Side-chain swaps in a nanobody designed against a Nocardia transcriptional regulator

The target was a helix-turn-helix transcriptional regulator from Nocardia.

Target sequence: MDIMETSAADPGDNRDDDKDDAERRMDEAAHRLDLCLGEAIRILRVTRRWSQDELAARVRLSKKTIGRIEKGQTSMSTPQMFRIATALGVEVGDLVQRATDLQAEGFGG

Starting nanobody, numbered sequentially along the chain: QLQLVESGGGLVQAGGSMRLSCAASRNDFIPYMGWHRQAPGKQRELVAKIQARTTDYADSVKGRFTISRDNTKNTVYLQMNSLKVEDTAVYYCAAYESSSREAYWGQGTQVTVSS

Here is the predicted structure of the unmutated complex.
């Protein structure tokens, strides 16, 4: 049998692999926060018994954009976050705290 | 489907106390549990909720009602003290289940406060 051993990619790149791993973990953590922010928004919306259309109208966004935000498929701008939090009757800091609490409980992981 | 079963309602005199319980049918990730109520001819309103570590109360019940949660039993409680006639309503348990991304509601339990 002539299986050519594939040597690991350049072992001298351990420093770059470590940085790439760290950057990937940071990107995943940032995306997870977007998932948690979206979930926090959805919880507040559905427990008010509002449709996505109702929230969208109150914050001057499309239903599609609200849906993407709630699924973590797009990041909110600061003005978007402020308008959404205000419509849902919470401060921006409270919304973020609800999201980080969801993250600490395992959502998104 | 997540099912919520309320218990503990009934008739009580004004000034009295009552405890409501609500059990969820599964051990899913349920980041929100809460109590809402609907008095005759009125819309359903939030009474108290737990989301993660945060509790919130309607102004009309602050200081009289306490929400608590036993995650090992997937059960939420509402301790209602100093009850008033205006607390008379059907009380509904609510929960949000992350896997389905939906809110679920119990059938409701009647609380009647007599003068």
């Amino acid at each position: 049998m002539d299986i050519m051993e594939t040597s690991a990619a350049d072992p001298g790149d351990n420093r770059d692999d470590d940085k790439d791993d760290a950057e990937r973990r940071m990107d995943e953590a940032a995306h997870r926060l977007d998932l948690c922010l979206g979930e926090a928004i959805r919880i507040l919306r559905v427990t008010r018994r509002w449709s996505q259309d109702e929230l969208a109208a109150r914050v001057r966004l499309s239903k599609k954009t609200i849906g993407r935000i709630e699924k973590g498929q797009t990041s909110m701008s600061t003005p978007q976050m402020f308008r959404i939090a205000t419509a849902l009757g919470v401060e921006v800091g409270d919304l973020v705290q609800r999201a980080t609490d969801l993250q600490a409980e395992g959502f998104g992981g | 489907q997540l099912q919520l079963v309320e218990s503990g309602g009934g008739l009580v005199q004004a000034g009295g106390s009552m405890r409501l319980s609500c059990a969820a049918s599964r051990n899913d990730f349920i980041p929100y549990m809460g109590w809402h109520r609907q008095a005759p001819g009125k819309q359903r309103e939030l009474v108290a909720k737990i989301q993660a570590r945060t509790t919130d109360y309607a102004d009309s019940v602050k200081g009289r009602f306490t929400i608590s949660r036993d995650n090992t039993k997937n059960t939420v409680y509402l301790q209602m003290n100093s009850l008033k006639v205006e607390d008379t309503a059907v009380y509904y348990c609510a929960a949000y289940e992350s896997s389905s991304r939906e809110a679920y509601w119990g059938q409701g339990t009647q609380v009647t406060v007599s003068s």

All structures and effects on binding were computed rather than measured, and may be mistaken.

1. Arg101→His, in the binder's CDR3, gave a far poorer predicted binder than the starting design, which remained the incumbent. The arginine had formed a salt bridge with target Glu39 and a hydrogen bond to the backbone of target Glu70. It had also lain against target Arg42 despite their like charges, bonding to it through its own backbone. With histidine, no reliable binding arrangement emerged. This shorter, mostly uncharged side chain probably could not reproduce arginine's polar contacts.

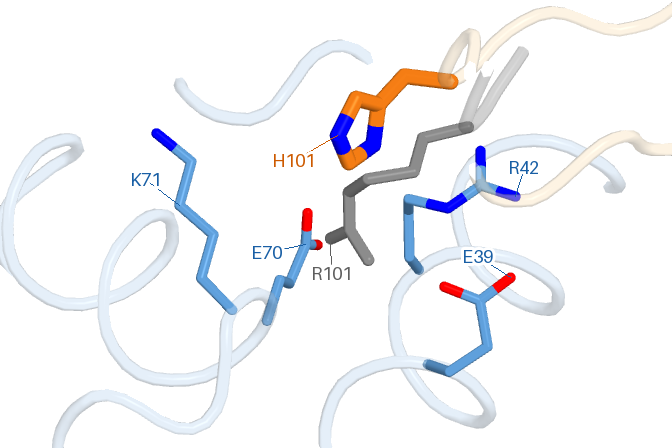
Arg101→His near target Glu39, Arg42 and Glu70, with the old side chain in gray, the new one in orange and target residues in blue. Here and below, any dashes link polar atoms that lie close in one sampled model; some don't hold up in repeat predictions, and the text doesn't count them.

2. With Arg101→Tyr, predicted binding was much weaker than the incumbent's, and the nanobody could not be placed on the target with confidence. Tyrosine is large and can donate a hydrogen bond, but it offers no positive charge to target Glu39. Together with the histidine result, this suggested that the site suited a long, flexible cation better than a ring. Arginine was retained.

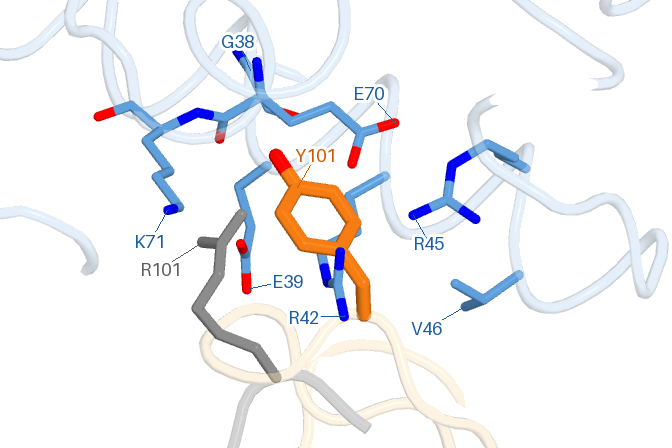
Arg101→Tyr, overlaid on the earlier design's pose, with target Glu39, Arg42, Arg45 and Glu70.

3. Ala103→Leu, also in CDR3, raised predicted affinity, and this candidate became the incumbent. Alanine had touched only Val46 on a target helix, whereas leucine reached both Val46 and the adjacent Thr47. Elsewhere, the salt bridge between binder Glu102 and target Arg42 was lost. Fuller nonpolar coverage of the helix appeared to outweigh that loss.

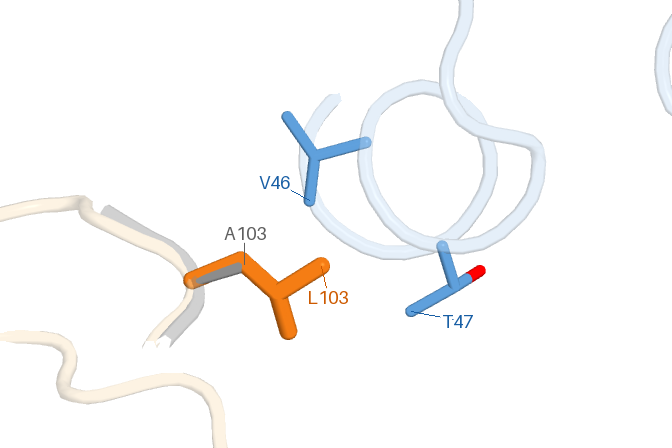
Ala103→Leu beside target Val46 and Thr47.

4. Predicted affinity was far lower after the CDR3 swap Tyr96→Met, so the incumbent stood. The tyrosine had been hydrogen-bonded to target Glu39 and Arg42, and had rested against these residues as well as Ile43 and Val46 of the same helix. The methionine candidate yielded no dependable model of the complex. Although hydrophobic, methionine has neither a flat ring nor a hydroxyl, and presumably could not serve this partly charged, partly nonpolar surface.

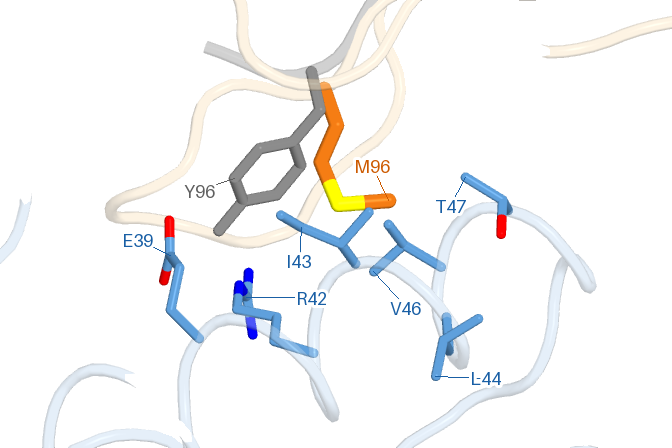
Tyr96→Met, superimposed on the earlier design's pose, with target Glu39, Arg42, Ile43 and Val46.

5. Tyr32→Leu, in CDR1, produced a better predicted binder and was carried forward alongside Leu103. Tyrosine had contacted target Ile43 and Thr47, while leucine kept only the contact with Ile43. A compact aliphatic side chain may have fitted more comfortably against that isoleucine, but the contacts alone did not explain the gain.

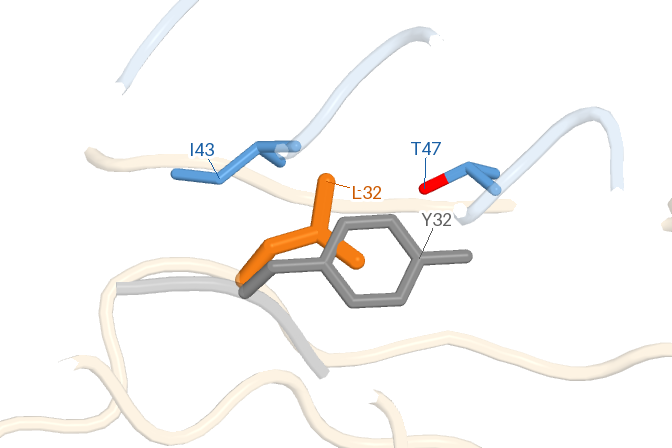
Tyr32→Leu next to target Ile43 and Thr47.

6. The neighbouring swap Pro31→Met weakened predicted binding and was not kept. Proline had sat against target Ile43 and Leu102. Methionine still met Leu102 but exchanged Ile43 for target Glu105, and binder Phe29 lost its contacts with target Leu102, Glu105 and Phe107. Because proline restricts the backbone, it may have held CDR1 in a shape that presented Phe29 to the target.

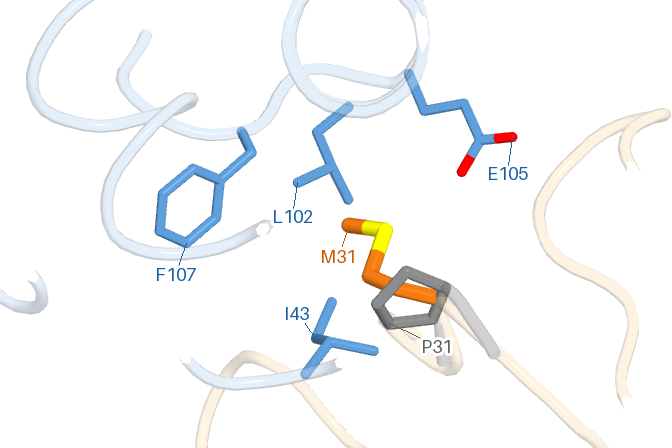
Pro31→Met among target Ile43, Leu102, Glu105 and Phe107.

7. The candidate carrying Gln51→Lys, in CDR2, was a much poorer predicted binder, leaving the incumbent in place. Glutamine had lain along target Arg98, hydrogen-bonding to both its side chain and its backbone. With lysine, the binding geometry was uncertain. Replacing a neutral amide with a positive charge so close to an arginine probably introduced repulsion.

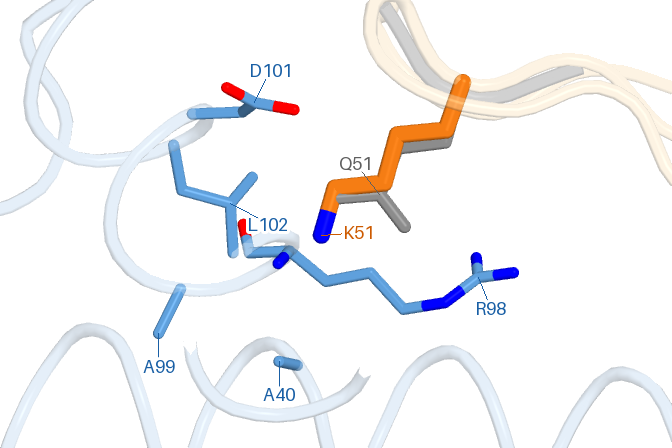
Gln51→Lys, laid over the earlier design's pose, with target Arg98, Asp101 and Leu102.

8. Ser98→Phe, in the binder's CDR3, lowered predicted affinity sharply and was discarded. The serine had made a hydrogen bond to target Glu39 and touched target Phe107. No trustworthy placement was obtained for the new candidate. Phenylalanine removed the hydroxyl and added considerable bulk, and either change could have been responsible.

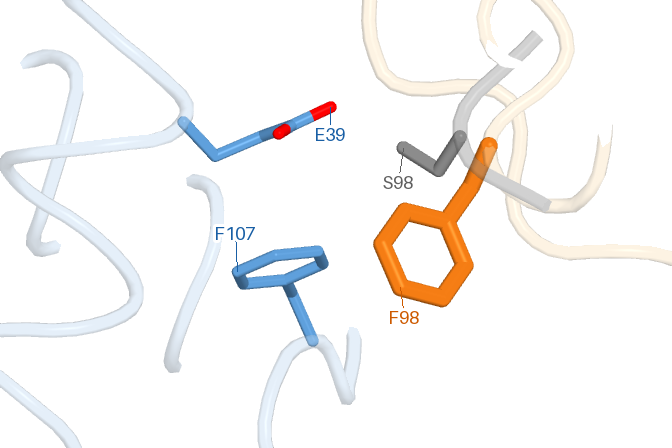
Binder Ser98→Phe with target Glu39 and Phe107.

9. Predicted binding was about the same with Gln51→Phe, and the incumbent kept its glutamine. The ring gave up the hydrogen bonds to target Arg98 but stayed against that residue, and additionally reached target Ala40, Ile43, Leu44 and Leu102. Binder Tyr96 also gained a hydrogen bond to target Arg42. The wider hydrophobic contact seemed to compensate for the lost bonds, suggesting that lysine had suffered from its charge or from offering no such compensation.

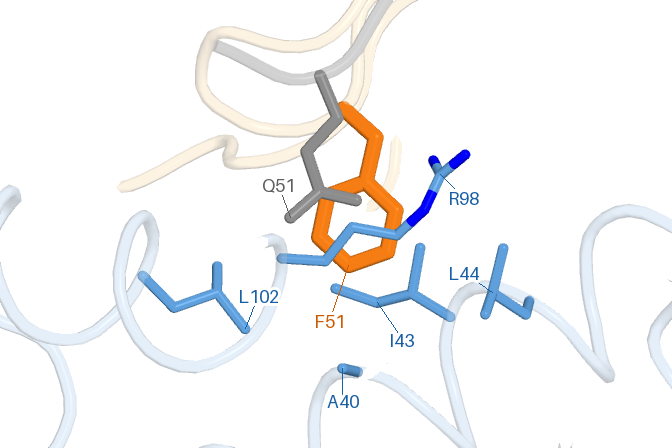
Gln51→Phe amid target Ala40, Ile43, Leu44, Arg98 and Leu102.

10. Phe29→Tyr, in CDR1, strengthened predicted binding and joined Leu32 and Leu103 in the incumbent. The ring maintained its contacts with target Leu102, Glu105 and Phe107, and the tyrosine added a hydrogen bond to Glu105. Binder Ser98 no longer touched target Phe107. The benefit plausibly came from offering a hydroxyl to a nearby carboxylate while preserving the aromatic fit.

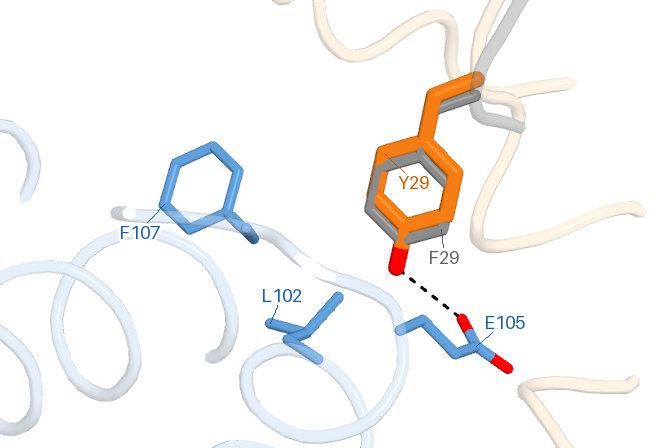
Phe29→Tyr alongside target Leu102, Glu105 and Phe107.

11. With Thr54→Tyr, in CDR2, predicted affinity was lower, and threonine stayed. It had only grazed target Arg98 and Asp101, whereas tyrosine lay against target Asp94, Gln97 and Arg98 and hydrogen-bonded to Asp94. Binder Lys49 gained a hydrogen bond to target Thr47, and binder Arg53 gained contact with target Gln97 and a salt bridge to target Asp101. However, binder Gln51 lost its close fit against target Arg98 and its bond to that residue's backbone. Disturbing Gln51 may have cost more than the new contacts supplied.

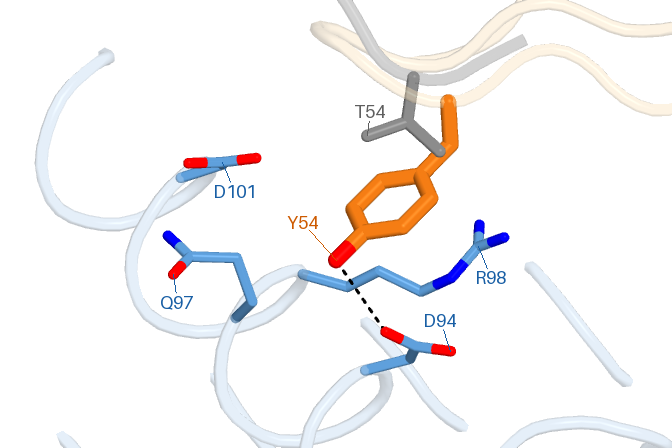
Thr54→Tyr near target Asp94, Gln97, Arg98 and Asp101.

12. Leu103→Val made the nanobody a far poorer predicted binder, so leucine remained. In the incumbent, this CDR3 residue had leaned on target Val46, but the valine candidate had no well-defined position on the target. Reduced size was an incomplete explanation, since the still smaller alanine had reached Val46 in the starting design. Valine branches immediately beside the backbone, which may have been awkward for the local conformation.

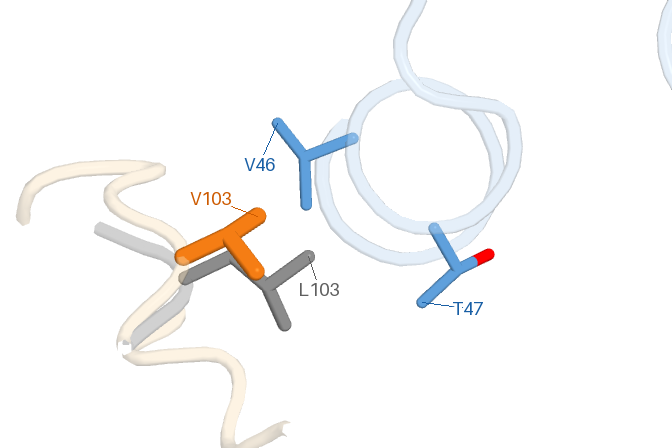
Leu103→Val, overlaid on the earlier design's pose, beside target Val46 and Thr47.

13. Predicted binding was much weaker for Tyr96→Phe, and the incumbent was unchanged. The tyrosine had covered target Glu39, Arg42, Ile43 and Val46 while hydrogen-bonding to Glu39. Phenylalanine lacks only the hydroxyl, yet the complex could no longer be modelled with confidence. As methionine also lacked this group, both results pointed to the hydroxyl and its bond to Glu39 as important.

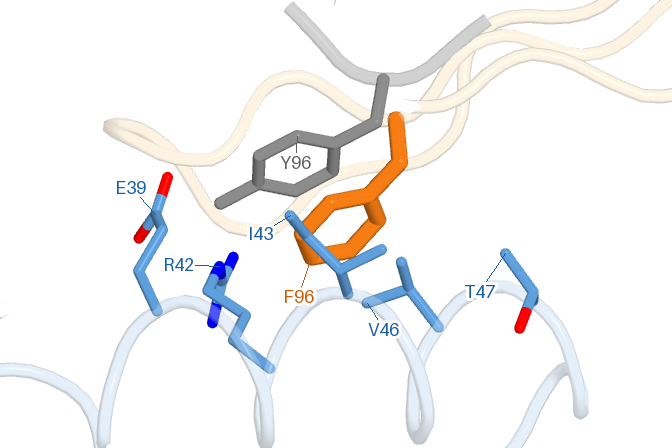
Tyr96→Phe, superimposed on the earlier design's pose, with target Glu39, Arg42, Ile43 and Val46.

14. Pro31→Ile + Arg101→Met, in CDR1 and CDR3 respectively, gave far lower predicted affinity, and neither swap was kept. Proline had contacted target Ile43 and Leu102, and arginine had engaged target Glu39, Arg42 and Glu70. The candidate produced no credible binding arrangement from which to read new contacts. Losing either the backbone restraint or the positive charge could have done harm, in line with earlier swaps at these positions, but their effects could not be separated.

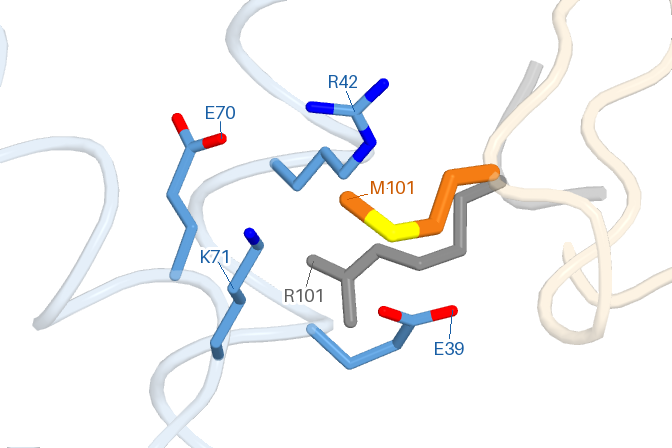
Arg101→Met, laid over the earlier design's pose, with target Glu39, Arg42, Glu70 and Lys71.

15. The CDR2 pair Lys49→Thr + Thr55→Ile yielded a better predicted binder, which became the incumbent. Lysine had placed its positive charge close to target Arg98, while its replacement made no persistent target contact. Neither residue at binder position 55 made one either. Elsewhere, binder Leu46 met target Thr47, and binder Arg53 gained contact with target Gln97 and a salt bridge to target Asp101. Relief of charge repulsion was a plausible reason, although neither swap was tested alone and so neither could be credited individually.

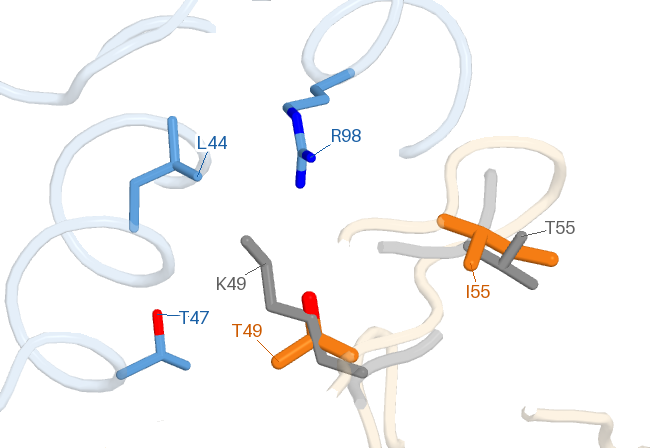
Lys49→Thr + Thr55→Ile with target Leu44, Thr47 and Arg98.

16. Gln51→Tyr + Ala52→Arg, both in CDR2, greatly weakened predicted binding, and the pair was rejected. Glutamine had hydrogen-bonded to target Arg98, and alanine had rested against target Asp101. With both replaced, the nanobody's placement was unreliable. Since phenylalanine had been tolerated at position 51, a ring alone was an unlikely cause. The extra hydroxyl, the arginine's bulk and charge, or their combination may have been responsible.

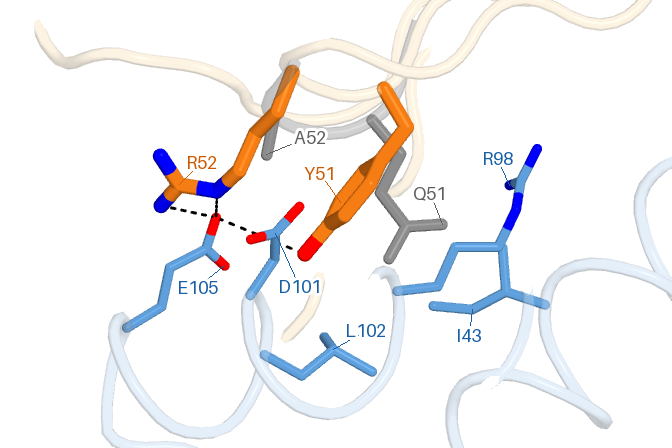
Gln51→Tyr + Ala52→Arg among target Ile43, Arg98, Asp101, Leu102 and Glu105.

The best design overall was candidate 15, which carried Phe29→Tyr + Tyr32→Leu + Lys49→Thr + Thr55→Ile + Ala103→Leu. It was a far better predicted binder than the starting nanobody, and its interface was modelled with confidence.

Final sequence: QLQLVESGGGLVQAGGSMRLSCAASRNDYIPLMGWHRQAPGKQRELVATIQARTIDYADSVKGRFTISRDNTKNTVYLQMNSLKVEDTAVYYCAAYESSSRELYWGQGTQVTVSS

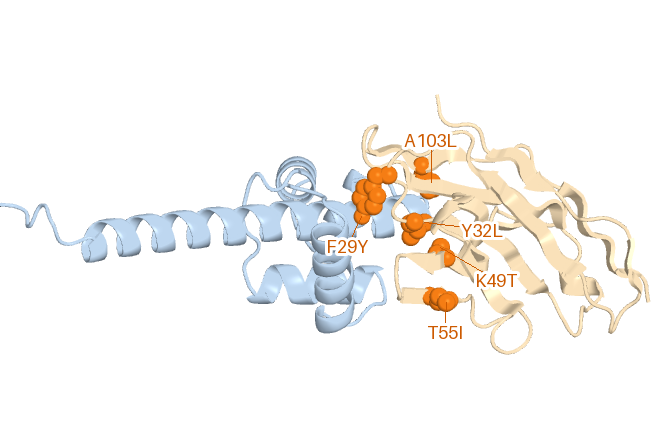
The whole final complex, with the target in pale blue, the binder in pale orange and the side chains that differ from the start as orange spheres.

Taken together, the predictions favored a binder that met the target helix from Glu39 to Thr47 with both polar and aliphatic side chains. Binder Tyr96 supplied a ring and a hydroxyl, and binder Arg101 a long, positively charged side chain, both directed at target Glu39. Leucines at binder positions 32 and 103 suited the patch formed by target Ile43, Val46 and Thr47. Toward target Leu102 and Glu105, the preferred CDR1 residues were a rigid proline at 31 and a hydrogen-bonding tyrosine at 29. Around target Arg98, the predictions favored an uncharged residue at binder position 51, either glutamine or phenylalanine. Binder Asp56 and Arg53 added salt bridges to target Arg98 and Asp101 respectively, although neither was varied.

The predictions argued against removing the hydroxyl at binder position 96, replacing Arg101 or Pro31, or placing valine at 103. They also disfavored the bulky aromatic residues tried at binder positions 54 and 98, and lysine near target Arg98, at binder position 51 and possibly at 49. Additional contacts appeared most useful when they left the neighbouring hydrogen bonds and close fit of the loops largely intact.